# Mutating a minibinder against a DUF4259 domain-containing protein

The target is a DUF4259 domain-containing protein from Paenibacillaceae.

Target sequence: MGIWGAGIMDDDLALDMKSEFDEIMMEERDVVRATETVLEVFDDSLEDEDEGTVVILTLAYLQAQAGNLLELIARRA

Starting binder: SESERRAVMKIILSALGHYRDRVLNGDASESKKEEIERLYEEAKQLLKEGDFERFIEVLMRLFELFFQ

Computed backbone of the complex, before any changes:
Amino acid sequence: MGIWGAGIMDDDLALDMKSEFDEIMMEERDVVRATETVLEVFDDSLEDEDEGTVVILTLAYLQAQAGNLLELIARRA
Amino acid sequence: SESERRAVMKIILSALGHYRDRVLNGDASESKKEEIERLYEEAKQLLKEGDFERFIEVLMRLFELFFQ
Repeated sequence: MGIWGAGIMDDDLALDMKSEFDEIMMEERDVVRATETVLEVFDDSLEDEDEGTVVILTLAYLQAQAGNLLELIARRA
Repeated sequence: SESERRAVMKIILSALGHYRDRVLNGDASESKKEEIERLYEEAKQLLKEGDFERFIEVLMRLFELFFQ
């Protein structure tokens, strides 16, 4: 129940996203791949007006926690 | 690249705006709503300045407020 789940993480969607993202990071060490996979897996939620906001914010949080993702995205350009 | 960082930050900022609206219409305390407004405006300014590291810091602070 940490601070991550106090509001939005009462939502199973955010917890499922975190689990999927973290699993890929542990197995592949590929933040870009983890991001792409999460977007594919949670595509229906992303299209929903309310859940889509949860998807984007959860993904941004996970990328920011990784620290390297924003810089990796910058280097891809 | 700077342009990719800016594009990603614009997408994040758009989502922050939508969630900010949800929180403002909800039960959060007035002091929490005021801090969210302040930080949201700061994030907008930091994106304009291209200060992506400070933008991330503000984003993490907003997450703490959104998910308390």

Every structure and binding outcome here is predicted by computation, and none is measured.

## Valine in place of Ala15

Ala15 lies in the binder's first helix. Its contacts are unknown, because the starting design, the initial baseline, cannot be placed reliably on the target.

Predicted affinity falls. The mutant's placement is just as uncertain, leaving no structural explanation.

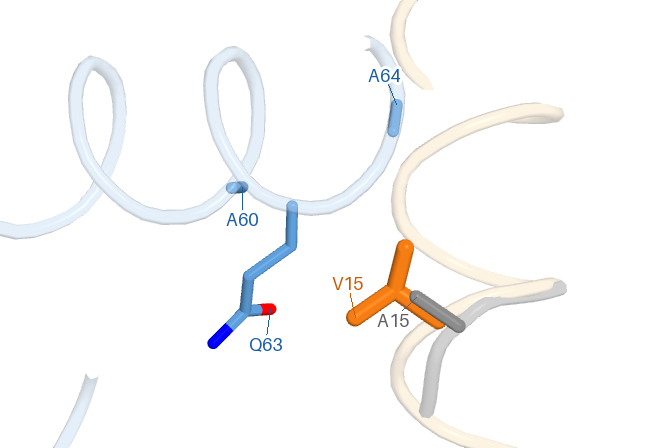
Valine in place of Ala15 near target Ala60, Gln63 and Ala64, with the old binder overlaid on the new pose (old side chain gray, new orange, target residues blue). The close-ups each come from a single predicted structure, whose polar contacts are dashed; the discussion ignores those that don't recur across predictions.

## Arginine in place of His18

His18, one turn along the same helix, also has no dependable contacts.

Predicted affinity rises, and this mutant becomes the baseline. The binder now adopts a credible pose, with Arg18 packing against target Glu49 and forming a salt bridge to it. Arginine is longer than histidine and more reliably positive, which probably suits this acidic stretch.

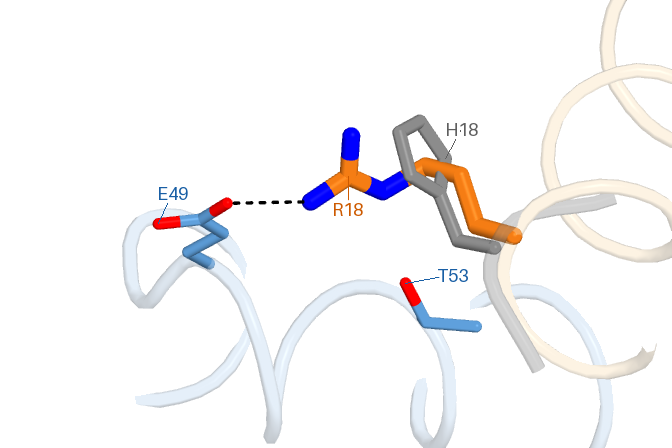
Arginine in place of His18, with target Glu49 and Thr53.

## Tryptophan in place of Ala15

In the new baseline, binder Ala15 rests against target Ile56 and Leu57.

The mutation lowers predicted affinity. Trp15 keeps both partners and adds target Thr53, while binder Phe63 and Phe67 pick up target Thr58 and Ala14, respectively. However, the Arg18 salt bridge breaks, and binder Ile12 and Phe63 leave target Ala60. A larger side chain here may push the helix out of position, which would also fit the valine result.

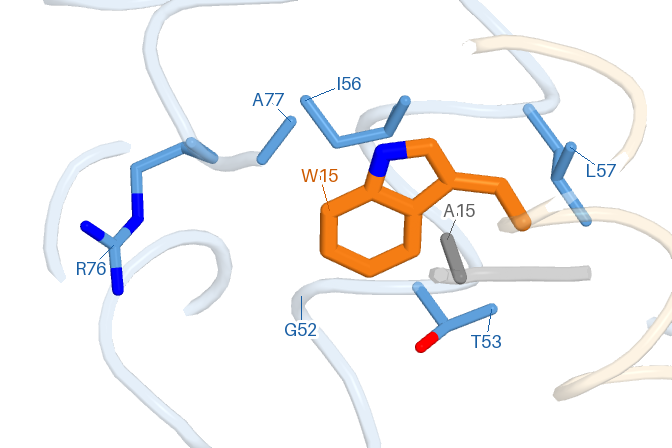
Tryptophan in place of Ala15, with target residues including Thr53, Ile56 and Leu57.

## Leucine in place of Glu4

Glu4, near the start of the binder's first helix, only grazes target Ala74.

Predicted affinity drops. Leu4 packs against target Glu71 and Ala74, but binder Met60 loses target Ala64. Contact at the edge may not compensate for packing lost elsewhere.

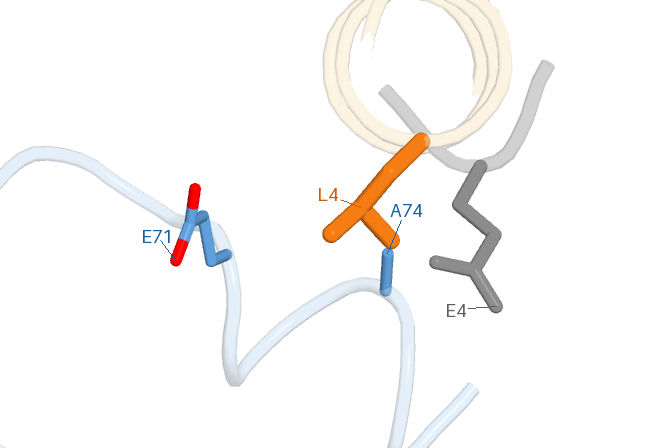
Leucine in place of Glu4, with target Glu71 and Ala74.

## Glutamate in place of Met9

Met9, in the binder's first helix, makes no consistent contact with the target.

Predicted affinity falls, and the pose becomes unreliable. Extra negative charge could be unwelcome near an acidic target, but no contact demonstrates this.

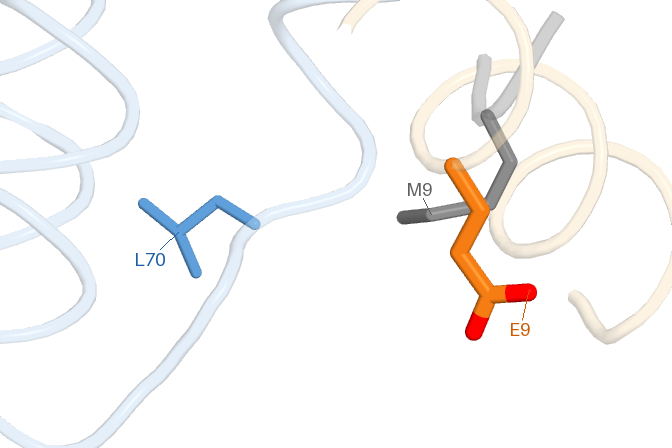
Glutamate in place of Met9, with target Leu70.

## Arginine in place of Glu4

This mutation reverses the charge of binder Glu4, which brushes target Ala74.

The result is a fall in predicted affinity. Arg4 touches Ala74 just as lightly, so the contacts do not account for the decline.

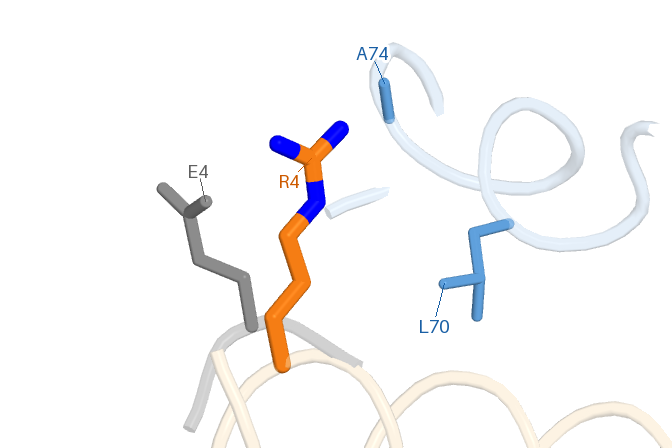
Arginine in place of Glu4, with target Leu70 and Ala74.

## Lysine in place of Glu4

Lysine puts a different positive group at binder position 4, where glutamate skims target Ala74.

Predicted affinity goes down. Lys4 forms a salt bridge with target Glu71, while binder Arg18 loses its bridge to target Glu49. The exchange may be a poor one, though arginine here lowers the prediction without it.

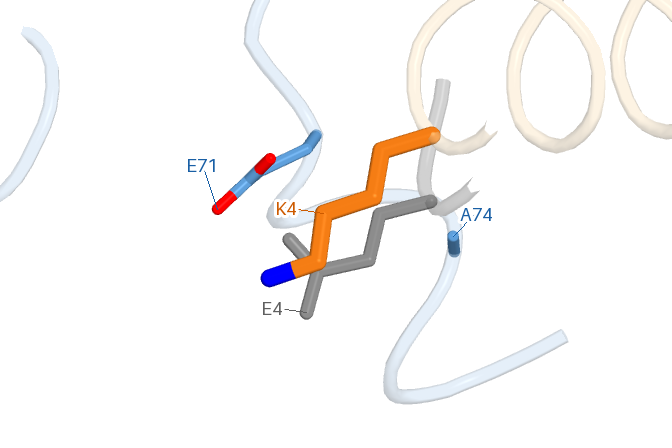
Lysine in place of Glu4, with target Glu71 and Ala74.

## Valine in place of Met9

Binder Met9, which has no regular partner on the target, gives way to a shorter, branched residue.

Predicted affinity falls sharply, and the mutant has no trustworthy pose. Valine is less favorable in helices than methionine, so the effect may lie within the binder. The contacts leave this unresolved.

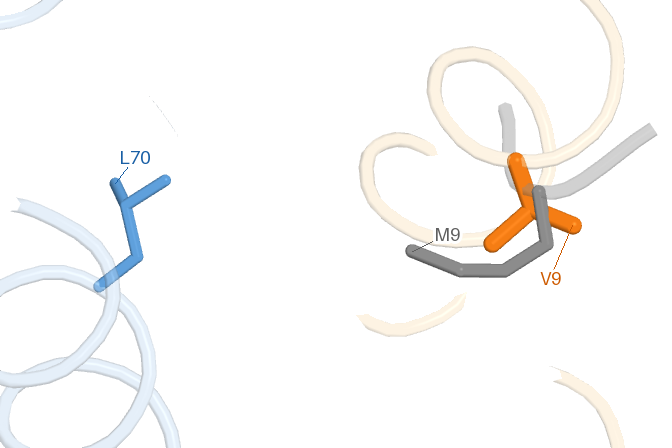
Valine in place of Met9, with target Leu70.

## Lysine in place of Ile12

Ile12, in the binder's first helix, packs against target Ala60.

Predicted affinity drops steeply, and the binder can no longer be placed with confidence. Lysine probably brings a charge into a nonpolar patch, where shedding its surrounding water is costly.

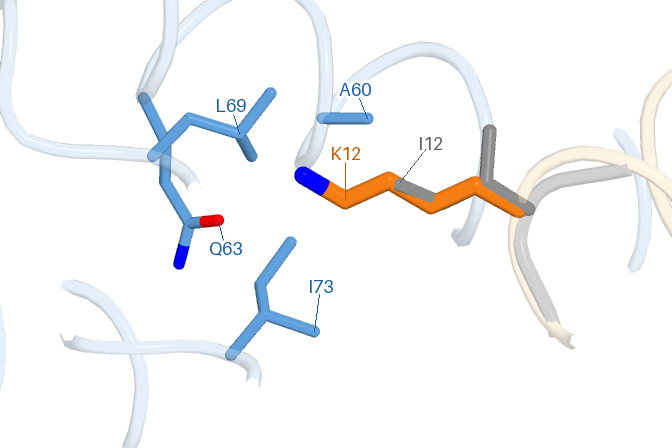
Lysine in place of Ile12, overlaid on the baseline pose, with target Ala60, Gln63, Leu69 and Ile73.

## Phenylalanine in place of Tyr19

Tyr19, also in the binder's first helix, lies against target Leu57. The mutation removes only its hydroxyl.

Predicted affinity declines, and the pose turns uncertain. The hydroxyl appears to matter, although packing on Leu57 does not explain why.

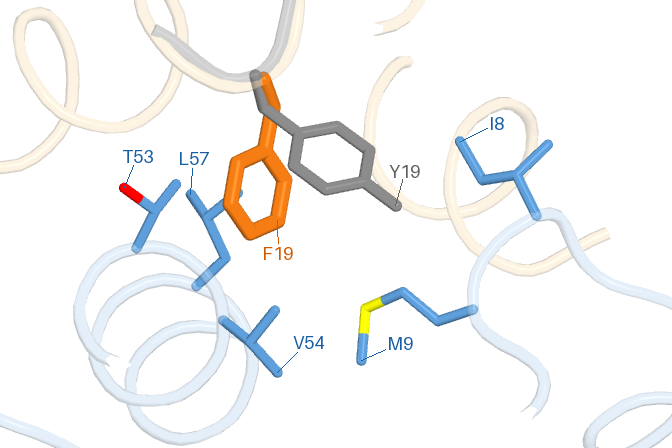
Phenylalanine in place of Tyr19, overlaid on the baseline pose, with target residues including Thr53, Val54 and Leu57.

## Phenylalanine in place of Leu59

Leu59, in the binder's third helix, has no lasting contact with the target.

Predicted affinity rises sharply, making this mutant the baseline. Phe59 packs against target Leu57, Ala60 and Tyr61, so the larger ring probably covers a hydrophobic patch that leucine cannot.

Other binder residues adjust. Tyr19 gains target Val54, and Phe63 trades target Ala60 for Ile3 and Thr58. Arg22 loses its salt bridge to target Asp50, and Phe67 leaves target Met9.

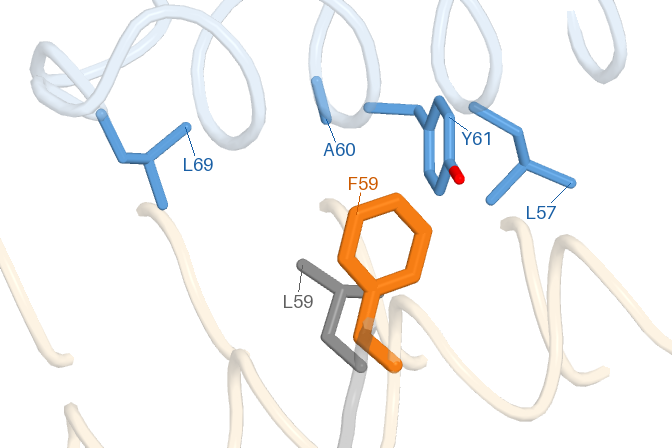
Phenylalanine in place of Leu59, with target Leu57, Ala60, Tyr61 and Leu69.

## Tyrosine in place of Phe63

One turn further along the binder's third helix, Phe63 contacts target Ile3, Leu57, Thr58 and Tyr61.

Predicted affinity rises, and the baseline now includes Tyr63. The ring keeps target Leu57, Thr58 and Tyr61 and adds a hydrogen bond to Thr58. Binder Tyr19 gains target Asp10, while binder residues 63 and 64 both lose target Ile3. The likely benefit is a polar bond added with most of the aromatic packing intact.

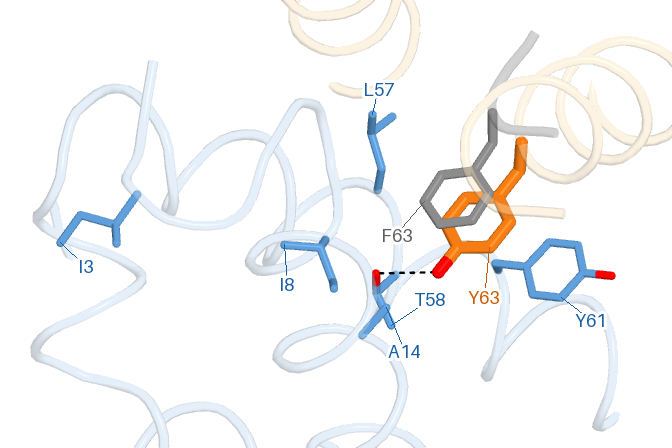
Tyrosine in place of Phe63, with target residues including Leu57, Thr58 and Tyr61.

## Serine in place of Met9

Binder Met9 still lacks a consistent target contact in this baseline.

Predicted affinity is essentially unchanged, so the baseline stays. Serine finds no steady partner either. Because it too is weak in helices, helix preference alone is a doubtful explanation for the valine result. The present interface may simply be more tolerant.

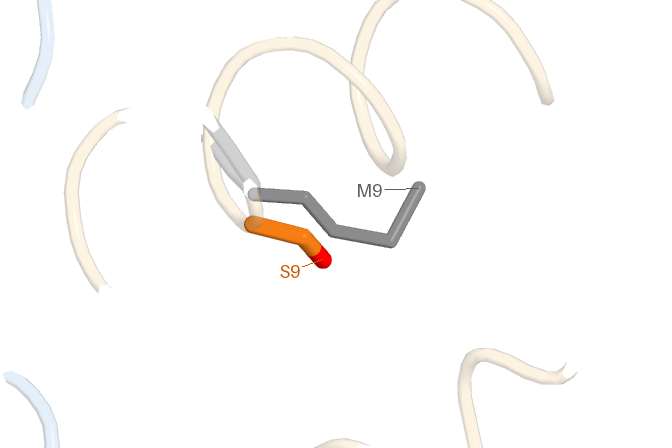
Serine in place of Met9, with no target residue near enough to draw.

## Leucine in place of Glu4, with Phe59 and Tyr63 present

Binder Glu4 now makes no regular contact with the target.

Predicted affinity holds about level, and the mutation is not kept. Leu4 packs against target Leu70, apparently too peripheral a contact to help. The same mutation lowered the prediction earlier, so its effect seems to depend on the rest of the binder.

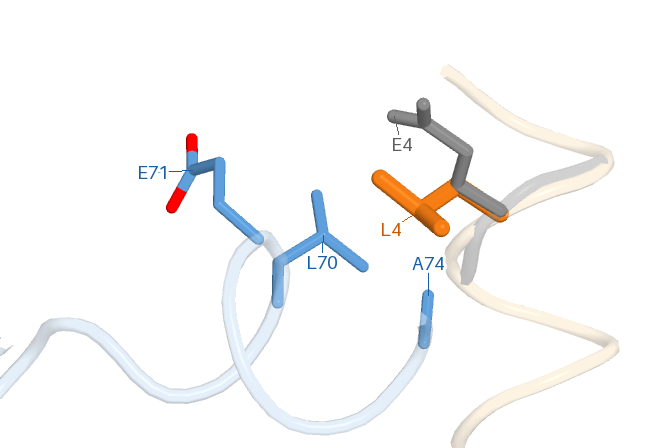
Leucine in place of Glu4, with target Leu70, Glu71 and Ala74.

## Isoleucine in place of Phe66

Phe66, near the end of the binder's third helix, touches target Leu57 only lightly.

There is a large fall in predicted affinity. Ile66 has no stable target contact, binder Ala15 loses target Ile56, and binder Tyr19 loses target Asp10 and Val54. Binder Glu4 also comes close to the like-charged target Glu71. These changes along the first helix suggest that Phe66 braces the binder's helices in their binding arrangement.

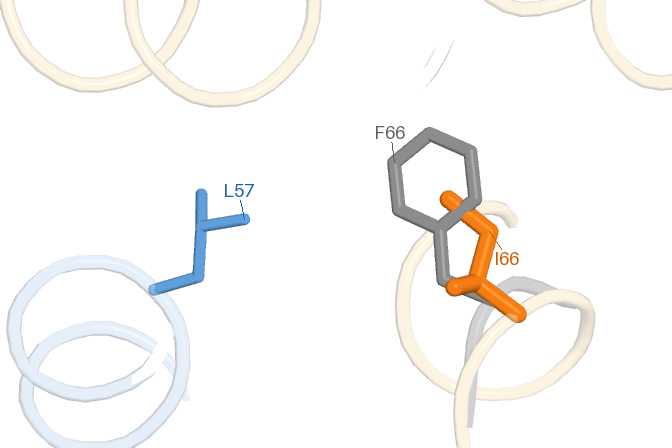
Isoleucine in place of Phe66, with target Leu57.

## Glutamine in place of Val8

Val8, in the binder's first helix, makes glancing contact with target Leu72.

Predicted affinity hardly moves, and the baseline is retained. Gln8 packs against target Leu70 and Glu71 and hydrogen-bonds to the Glu71 backbone. A bond at this edge may do little more than replace one to water.

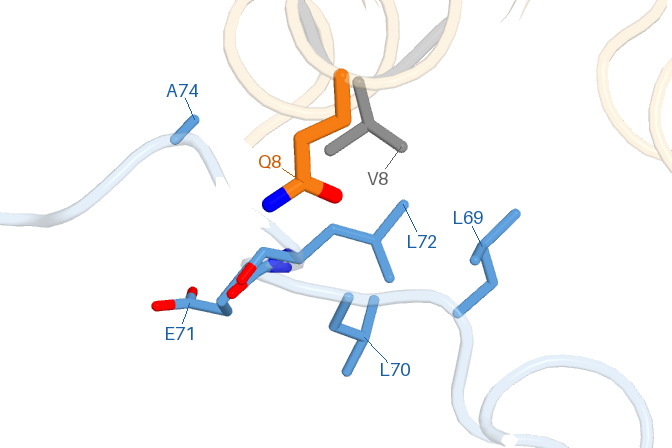
Glutamine in place of Val8, with target Leu69, Leu70, Glu71, Leu72 and Ala74.

## The final design and what the target favors

The best design carries arginine in place of His18, phenylalanine in place of Leu59 and tyrosine in place of Phe63. Its predicted affinity is far above that of the start, and its interface is modelled with confidence.

Final binder: SESERRAVMKIILSALGRYRDRVLNGDASESKKEEIERLYEEAKQLLKEGDFERFIEVFMRLYELFFQ

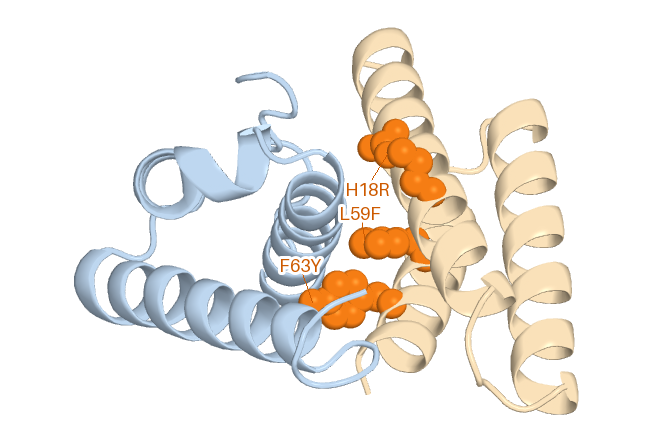
The final complex, with the target pale blue, the binder pale orange and the mutated side chains as orange spheres.

The predictions favor nonpolar cover from two binder helices over target Leu57, Ala60 and Tyr61. The first helix supplies hydrophobic Ile12 and Leu16 and a small Ala15. The third supplies aromatic Phe59 and Tyr63, flanked by Met60 and Phe67, with Phe66 as a likely brace.

Around this patch, the predictions favor side chains that can hydrogen-bond. Binder Tyr63 bonds to target Thr58, Tyr19 to target Asp10, and Glu64 to target Tyr61. Binder Arg18, first modelled against target Glu49, bonds to target Thr53 in the final complex. Binder Arg22 forms a salt bridge with target Asp10 and a hydrogen bond to the target's Asp50 backbone.

The predictions disfavor lysine at binder position 12, bulk at 15, loss of the hydroxyl at 19 and isoleucine at 66. Glutamate and valine at position 9 also fare poorly on the earlier baseline. Extra contacts from binder positions 4 and 8 to target Leu70 and Glu71 bring no predicted gain.